# Designing a minibinder for a bacterial DUF7674 domain-containing protein

Target sequence: MGRDRIIIKDQFIDQLVAVCPSFGASWQRFKMEWIGNPVLSEDDGDGTLPHYLLLSDLANHLIGLLERGETESFPAIFGVVEDWVVHGEHYVSEAAIVGLLEDLTAPHRYTTSHPSRFIPWLGPESIKWWSEVIDFWKRLDSGNFRPLAID

Starting binder sequence: SQEEIIEKSLEAFEEGLEEQDREFDPEEVEEVKEAGKEILEEIFEEGELPGFLDKVIEKLANNEFLNQLDELTRIAYQLAFIEAVASVRFDALQ

Predicted complex (target, then binder):
């Protein structure tokens, strides 16, 4: 893949579903709900599907796979996520970081595991942004921030 | 800063609405901005857990003012606010 290729928002979810077919039904249902929806712009080329809603569902899906031990596709899945971060247009890189990776860092989404279980699968730029997300919360002057629970 | 993120999110929200084909009631827009401001302030005060955008999505779905609006208008506001916050959040991380 050449460095001149940019992953655009019309294509990035298809790229993930190609390596994560278990999410395919969710993606199809999402498209059926939102394509042609009168709340979106009539110019579907510039109008975007509300990808952040889908990415919240994707985060839960990946956590479910992790907690069931169904991680055979994780190298490919997180390779795609790394491609989004590195080769995505601005929207795609944004969605990868604050839409998917940040959601994966949220301990309340886990039942039998914790966010750190994903770290071995993350590519180098994904790891960098994962750390920046966690560090951002530490910098907020809330007085109530707690470190992520490992256990 | 928290205030800066909130101010930029509200500005980006208005800009996002102006890009839509639909007309919005200016008084209604100000009410949505106030609701959005309160949502962001509440999230910052809670001070827990990554997942900022997911919390925004949840609080928008439960907002009393937004839930009084017709469905298409409510969803248009919610989606515009989510996009604005996501963009401002990403800029803050850089």
């Amino acid at each position: 893949m050449g460095r001149d290729r940019i992953i655009i928002k019309d294509q990035f979810i298809d790229q993930l579903v190609a390596v994560c077919p278990s999410f395919g039904a969710s993606w199809q249902r999402f498209k059926m709900e939102w394509i042609g929806n009168p709340v979106l712009s009539e110019d579907d080329g510039d109008g975007t599907l509300p990808h952040y809603l889908l990415l919240s569902d994707l985060a839960n899906h990946l956590i479910g796979l992790l907690e069931r031990g169904e991680t055979e596709s994780f190298p490919a899945i997180f390779g795609v996520v790394e491609d989004w971060v590195v080769h995505g247009e601005h929207y795609v890189s944004e969605a990868a970081i604050v839409g998917l990776l940040e959601d994966l860092t949220a301990p309340h989404r886990y039942t039998t595991s914790h966010p750190s279980r994903f770290i071995p699968w993350l590519g180098p730029e994904s790891i960098k942004w994962w750390s920046e997300v966690i560090d951002f919360w530490k910098r907020l002057d809330s007085g109530n921030f707690r470190p992520l629970a490992i256990d | 800063s928290q205030e800066e993120i909130i101010e930029k999110s509200l500005e980006a929200f208005e800009e996002g609405l102006e890009e839509q084909d639909r007309e919005f009631d200016p008084e209604e827009v100000e009410e949505v901005k106030e609701a959005g401001k309160e949502i962001l302030e509440e999230i910052f005060e809670e001070g827990e857990l990554p997942g900022f955008l997911d919390k925004v999505i949840e609080k928008l779905a439960n907002n009393e003012f937004l839930n009084q609006l017709d469905e298409l208008t409510r969803i248009a506001y919610q989606l515009a606010f989510i996009e604005a916050v996501a963009s401002v959040r990403f800029d803050a991380l850089q």

All structures and outcomes here are computed rather than measured, with each effect inferred by comparing predicted complexes.

## 1. Positions 2, 53 and 76

What happens when the starting binder, our first template, changes Q to R at position 2, L to K at position 53 and A to P at position 76? Predicted affinity stays about the same, so the template stands.

In helix 3, K53 keeps leucine's contact with target Y52, reaches G99 and forms a salt bridge with D103. P76 sits closer against target V39, while R2 only grazes the target. Binder P50 and R89 lose contact with target T105 and V98, respectively, so gains and losses may cancel.

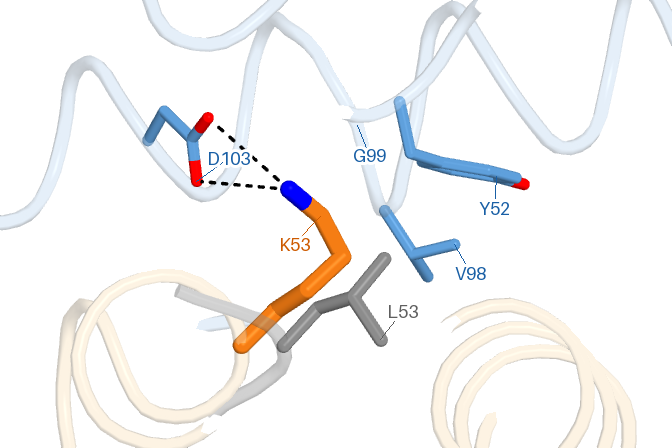
L to K at position 53 near target Y52, G99 and D103, with the old side chain gray, the new one orange and target residues blue. In every panel, a dashed line is a polar contact in that particular model; the description keeps to bonds found in a majority of the models.

## 2. Position 54

How does D to S at position 54 fare? Computed binding goes up, and this design becomes the template.

The aspartate in helix 3 has a hydrogen bond to target S56 and a salt bridge with R109, but lies near the negative D103. Serine hydrogen-bonds to all three. Removing the repulsion probably outweighs losing the salt bridge.

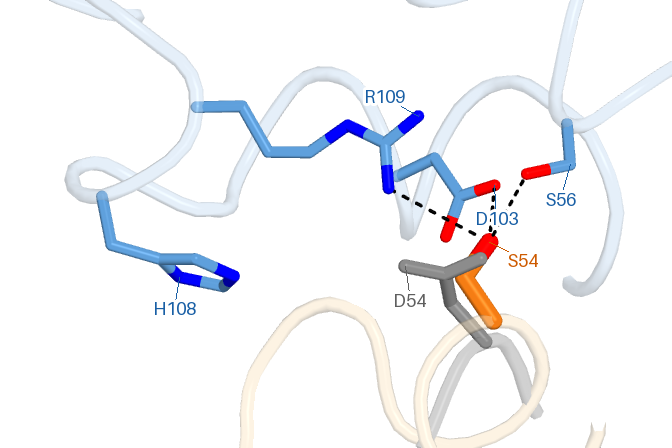
D to S at position 54, with target S56, D103 and R109.

## 3. Position 86

What follows from A to H at position 86? Predicted affinity decreases sharply, and the mutation is dropped.

Alanine in helix 5 rests against target Y52. Histidine instead meets E94 and V98, and binder F90 loses target W129. The ring seems too bulky for this spot and may unseat the helix.

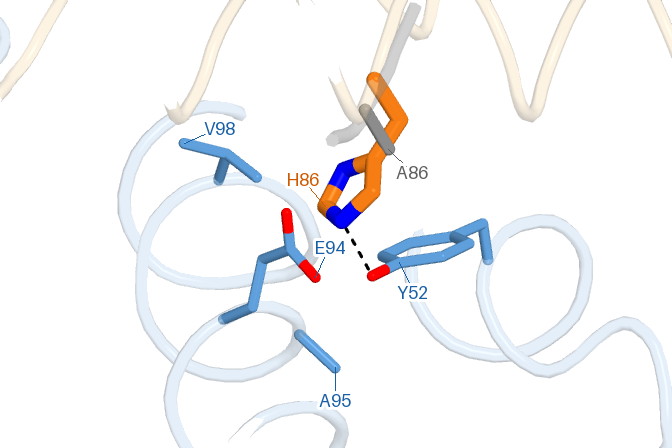
A to H at position 86, with target Y52, E94 and V98.

## 4. Position 72

Does L to I at position 72 matter? Computed binding hardly moves, and leucine stays.

This helix 5 residue shifts from target P38 to its neighbor V39, apparently trading one hydrophobic contact for a similar one.

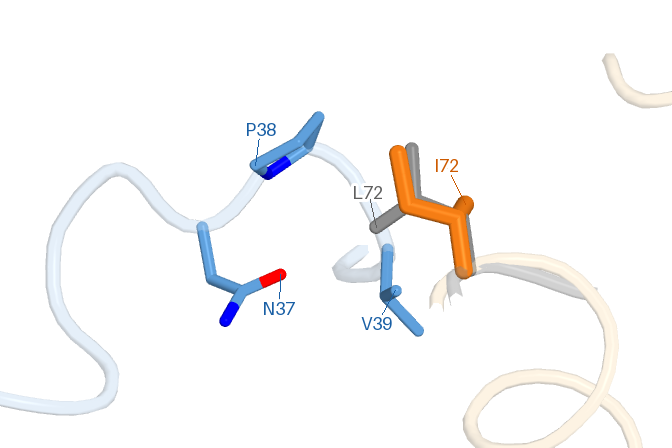
L to I at position 72, with target P38 and V39.

## 5. Position 49

What about L to Y at position 49? Predicted affinity is essentially unchanged, so the template remains.

From its loop, leucine only brushes target W137, whereas tyrosine lies against it. The closer contact brings no evident benefit.

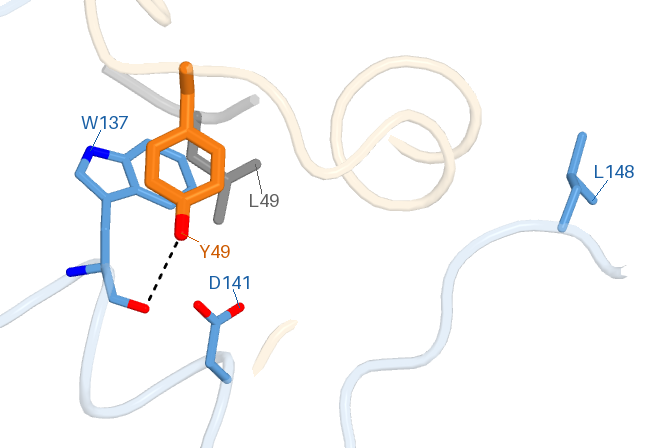
L to Y at position 49, with target W137 and D141.

## 6. Positions 5, 52 and 93

What comes of I to L at position 5, F to L at position 52 and L to T at position 93? Computed binding holds level, and none is kept.

L5 still touches target F136. L52 retains target W137 and hydrogen-bonds to E102 through its backbone. Near the end of helix 5, T93 keeps target W129 but gives up V133 and F136, a loss tolerated in this combination.

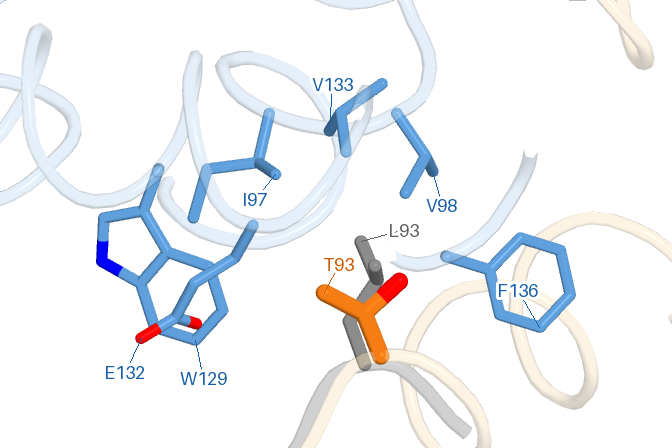
L to T at position 93, with target W129, V133 and F136.

## 7. Positions 54, 72 and 90

How does the binder respond to S to F at position 54, L to S at position 72 and F to S at position 90? This design is expected to reduce affinity greatly and is set aside.

F54 leans on target R109 but cannot make serine's three hydrogen bonds. S72 leaves target P38. In helix 5, F90 nestles among target H90, E94, I97, V98 and W129, whereas serine reaches only E94, with a hydrogen bond. Both the lost polar network and the vacated pocket are plausible causes.

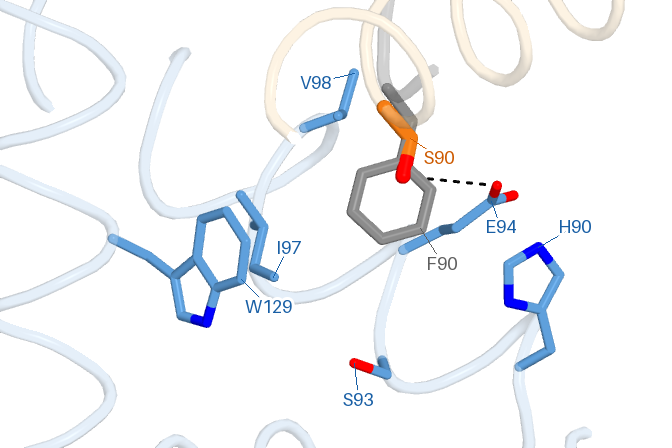
F to S at position 90, with target H90, E94, I97, V98 and W129.

## 8. Positions 3, 76 and 93

What is the effect of E to D at position 3, A to L at position 76 and L to V at position 93? Computed binding goes down steeply, so the template is retained.

Position 3 has no stable target contact either way. L76 presses on target V39, which alanine only skims. V93 keeps target W129 and V133 but exchanges F136 for E132. These contacts do not explain the drop well, since design 6 also loses F136 from position 93 without a net penalty.

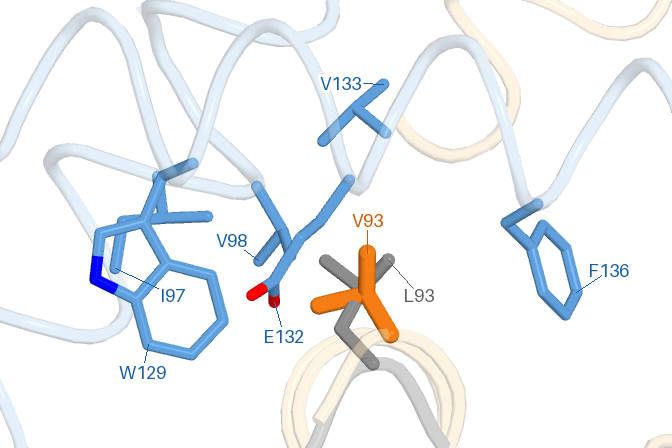
L to V at position 93, with target W129, E132, V133 and F136.

## 9. Position 50

Where does P to N at position 50 lead? Predicted affinity increases, making this the new template.

Proline in the loop before helix 3 touches target T105 and W137, while asparagine touches T105 and A106. Backbone hydrogen bonds also appear from binder L49 to target W137 and from binder G51 to target E102. Without proline's rigid ring, the loop may settle more comfortably.

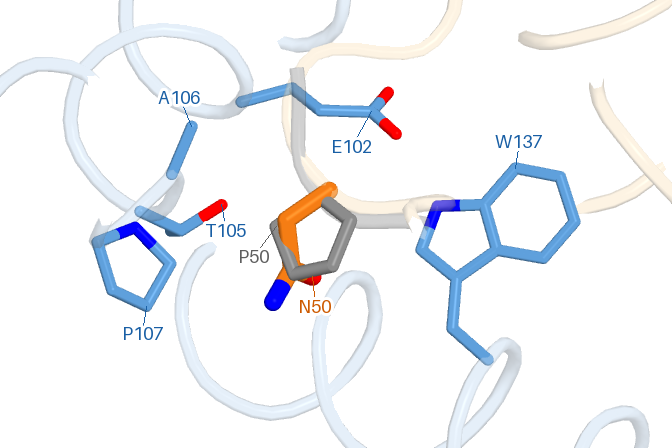
P to N at position 50, with target E102, T105, A106 and W137.

## 10. Positions 1, 2 and 89

What results from S to G at position 1, Q to R at position 2 and R to I at position 89? The combination is expected to enhance affinity, and all three enter the template.

G1 just grazes target L140. In helix 1, R2 keeps glutamine's contact with L140, adds a hydrogen bond to its backbone and forms a salt bridge with target D141. In helix 5, I89 loses arginine's salt bridge with target E102 and its contact with F136, but keeps V98 and W137, hydrophobic partners that suit isoleucine.

Binder N50 gains a hydrogen bond to target T105, while the two backbone bonds from design 9 are lost in that form. No single mutation can take the credit, and R2 also appears in design 1 without a net gain.

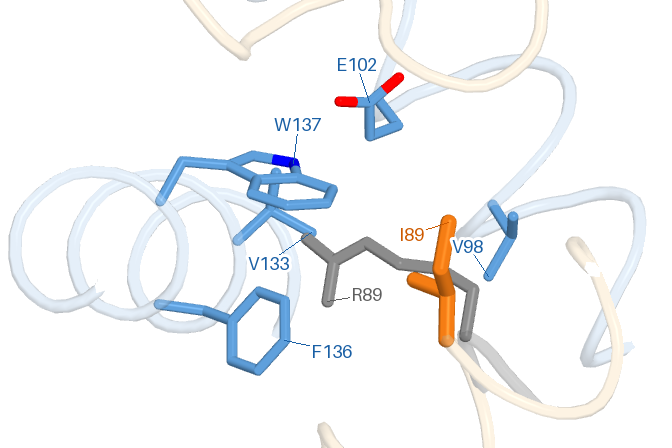
R to I at position 89, with target V98, E102, F136 and W137.

## 11. Positions 44, 55 and 94

How do F to W at position 44, K to D at position 55 and Q to F at position 94 work together? Predicted affinity decreases, and they are discarded.

In helix 2, W44 keeps target W137 and adds L140. D55 hydrogen-bonds to target H108, which lysine simply rests against, and the terminal F94 settles on target W129. However, binder R2 and L49 both lose target L140. The larger tryptophan may displace them, though its effect is not isolated.

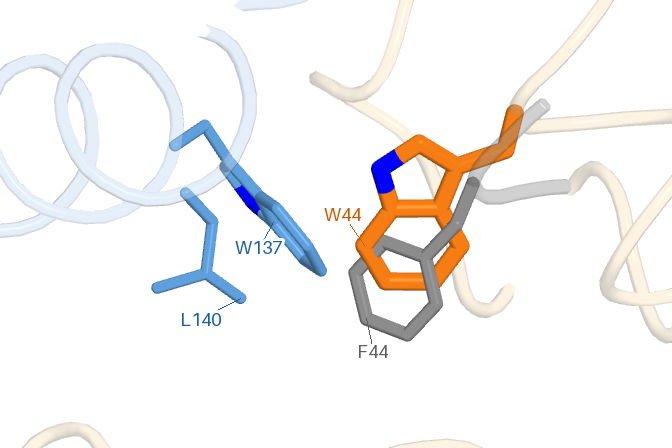
F to W at position 44, with target W137 and L140.

## 12. Position 54

Does S to T at position 54 make a difference? Computed binding is much the same, so serine stays.

Threonine preserves the hydrogen bonds to target S56, D103 and R109 and adds packing against R109. A small, neutral side chain with a hydroxyl group appears to be what counts.

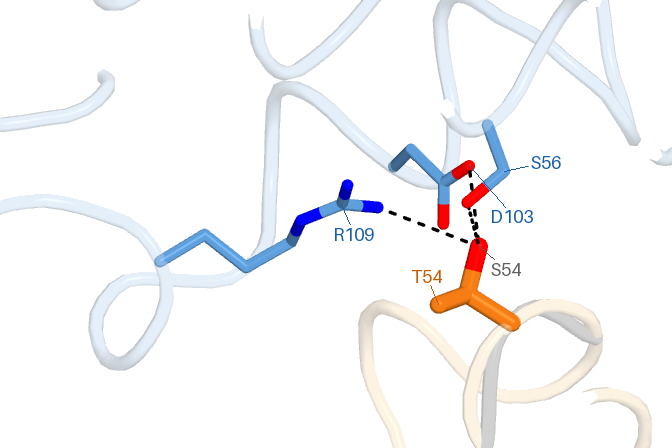
S to T at position 54, with target S56, D103 and R109.

## 13. Position 92

What does A to E at position 92 do? It leaves predicted affinity about level and is not adopted.

Both residues touch target F136 from helix 5. Glutamate finds no charged partner, and its acidic tip may simply face solvent.

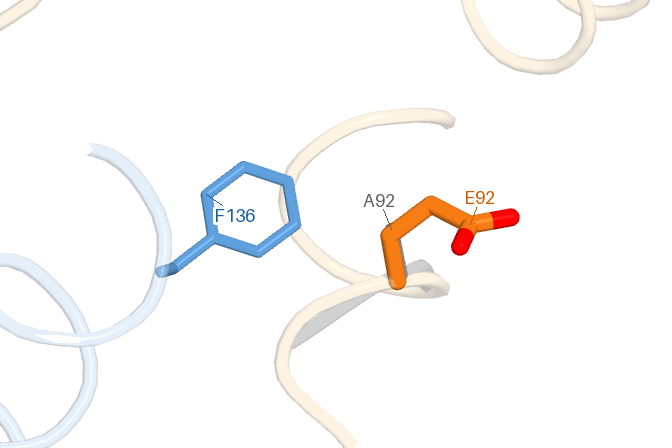
A to E at position 92, with target F136.

## 14. Position 44

And F to L at position 44? There is no clear change in computed binding, and the template stands.

Leucine loses phenylalanine's contact with target W137 and only skims L140 and N144. That contact seems dispensable, perhaps because other binder residues also cover W137.

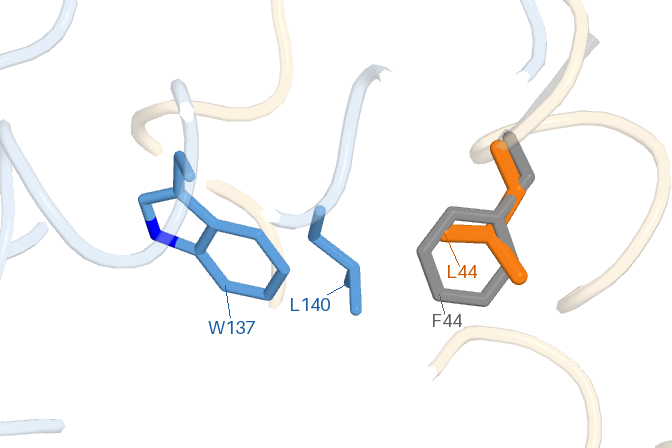
F to L at position 44, with target W137 and L140.

## 15. Positions 48, 49 and 90

What happens with E to D at position 48, L to H at position 49 and F to W at position 90? Predicted affinity holds steady, and none is carried forward.

Loop position 48 remains at the fringe. H49 keeps target W137 and hydrogen-bonds to D141 but loses L140. W90 keeps phenylalanine's four partners and reaches target W129, suggesting room for a larger ring. Binder R2, meanwhile, loses its hydrogen bond to target L140.

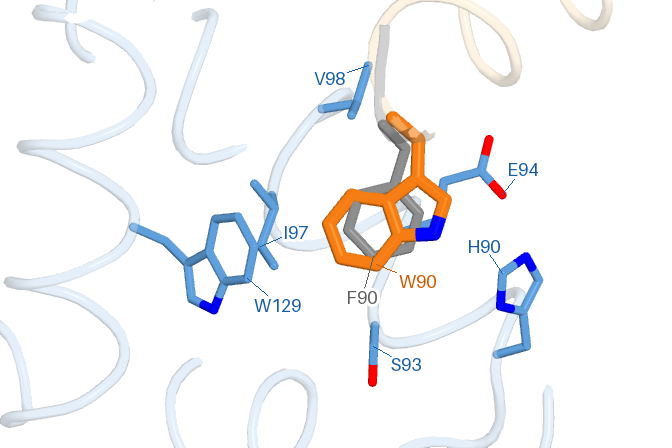
F to W at position 90, with target H90, E94, I97, V98 and W129.

## 16. Position 44

How does F to Y at position 44 compare? Computed binding barely shifts, so phenylalanine stays.

Like leucine, tyrosine lets go of target W137 and only brushes L140 and N144, again suggesting that this contact contributes little.

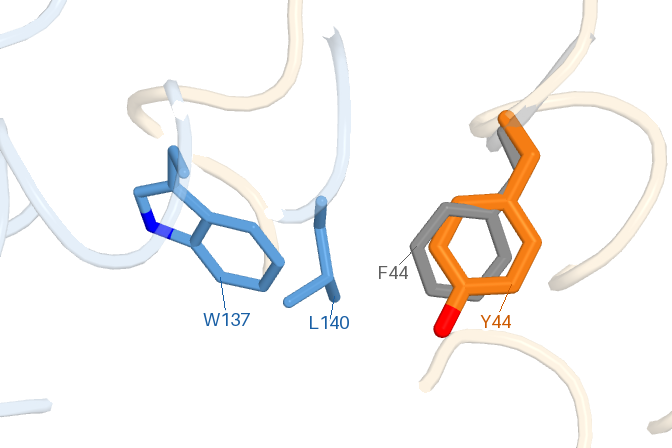
F to Y at position 44, with target W137 and L140.

## The best design and what the predictions favor

Design 10 is the best overall, with a confidently modelled interface and predicted affinity far above the starting binder's. It carries G1, R2, N50, S54 and I89.

Final binder sequence: GREEIIEKSLEAFEEGLEEQDREFDPEEVEEVKEAGKEILEEIFEEGELNGFLSKVIEKLANNEFLNQLDELTRIAYQLAFIEAVASVIFDALQ

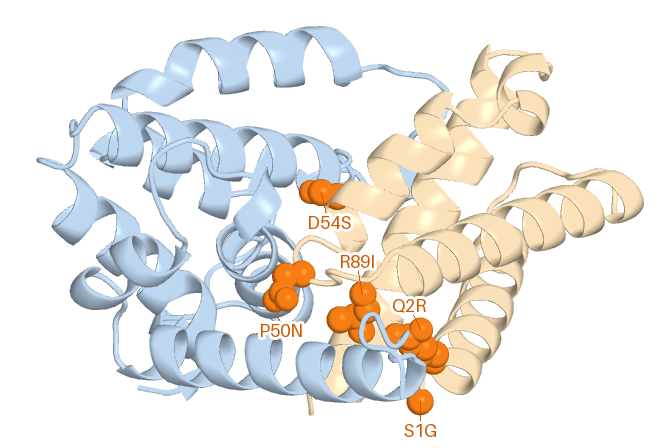
The final complex, with the target pale blue, the binder pale orange and side chains that differ from the start as orange spheres.

The predictions favor a largely hydrophobic helix 5. Binder I75 and L79 cover target W34, I82 and A86 meet Y52, and I89 spans V98 and W137. Position 90 appears to need a large aromatic side chain, F or W, against target H90, E94, I97 and V98, while position 86 seems best kept small.

Polar contacts complete the interface. The clearest preferences are serine or threonine at binder position 54, facing target S56, D103 and R109, and asparagine over proline at position 50, beside target T105. Arginine at position 2 pairs with target D141, though its benefit is seen only in combination.

The predictions argue against histidine at position 86 and aspartate at position 54. Less certainly, they warn against a bulky ring at 54, a small polar residue at 90 and crowding around target L140. The single substitutions at positions 44, 49, 72 and 92 make little computed difference.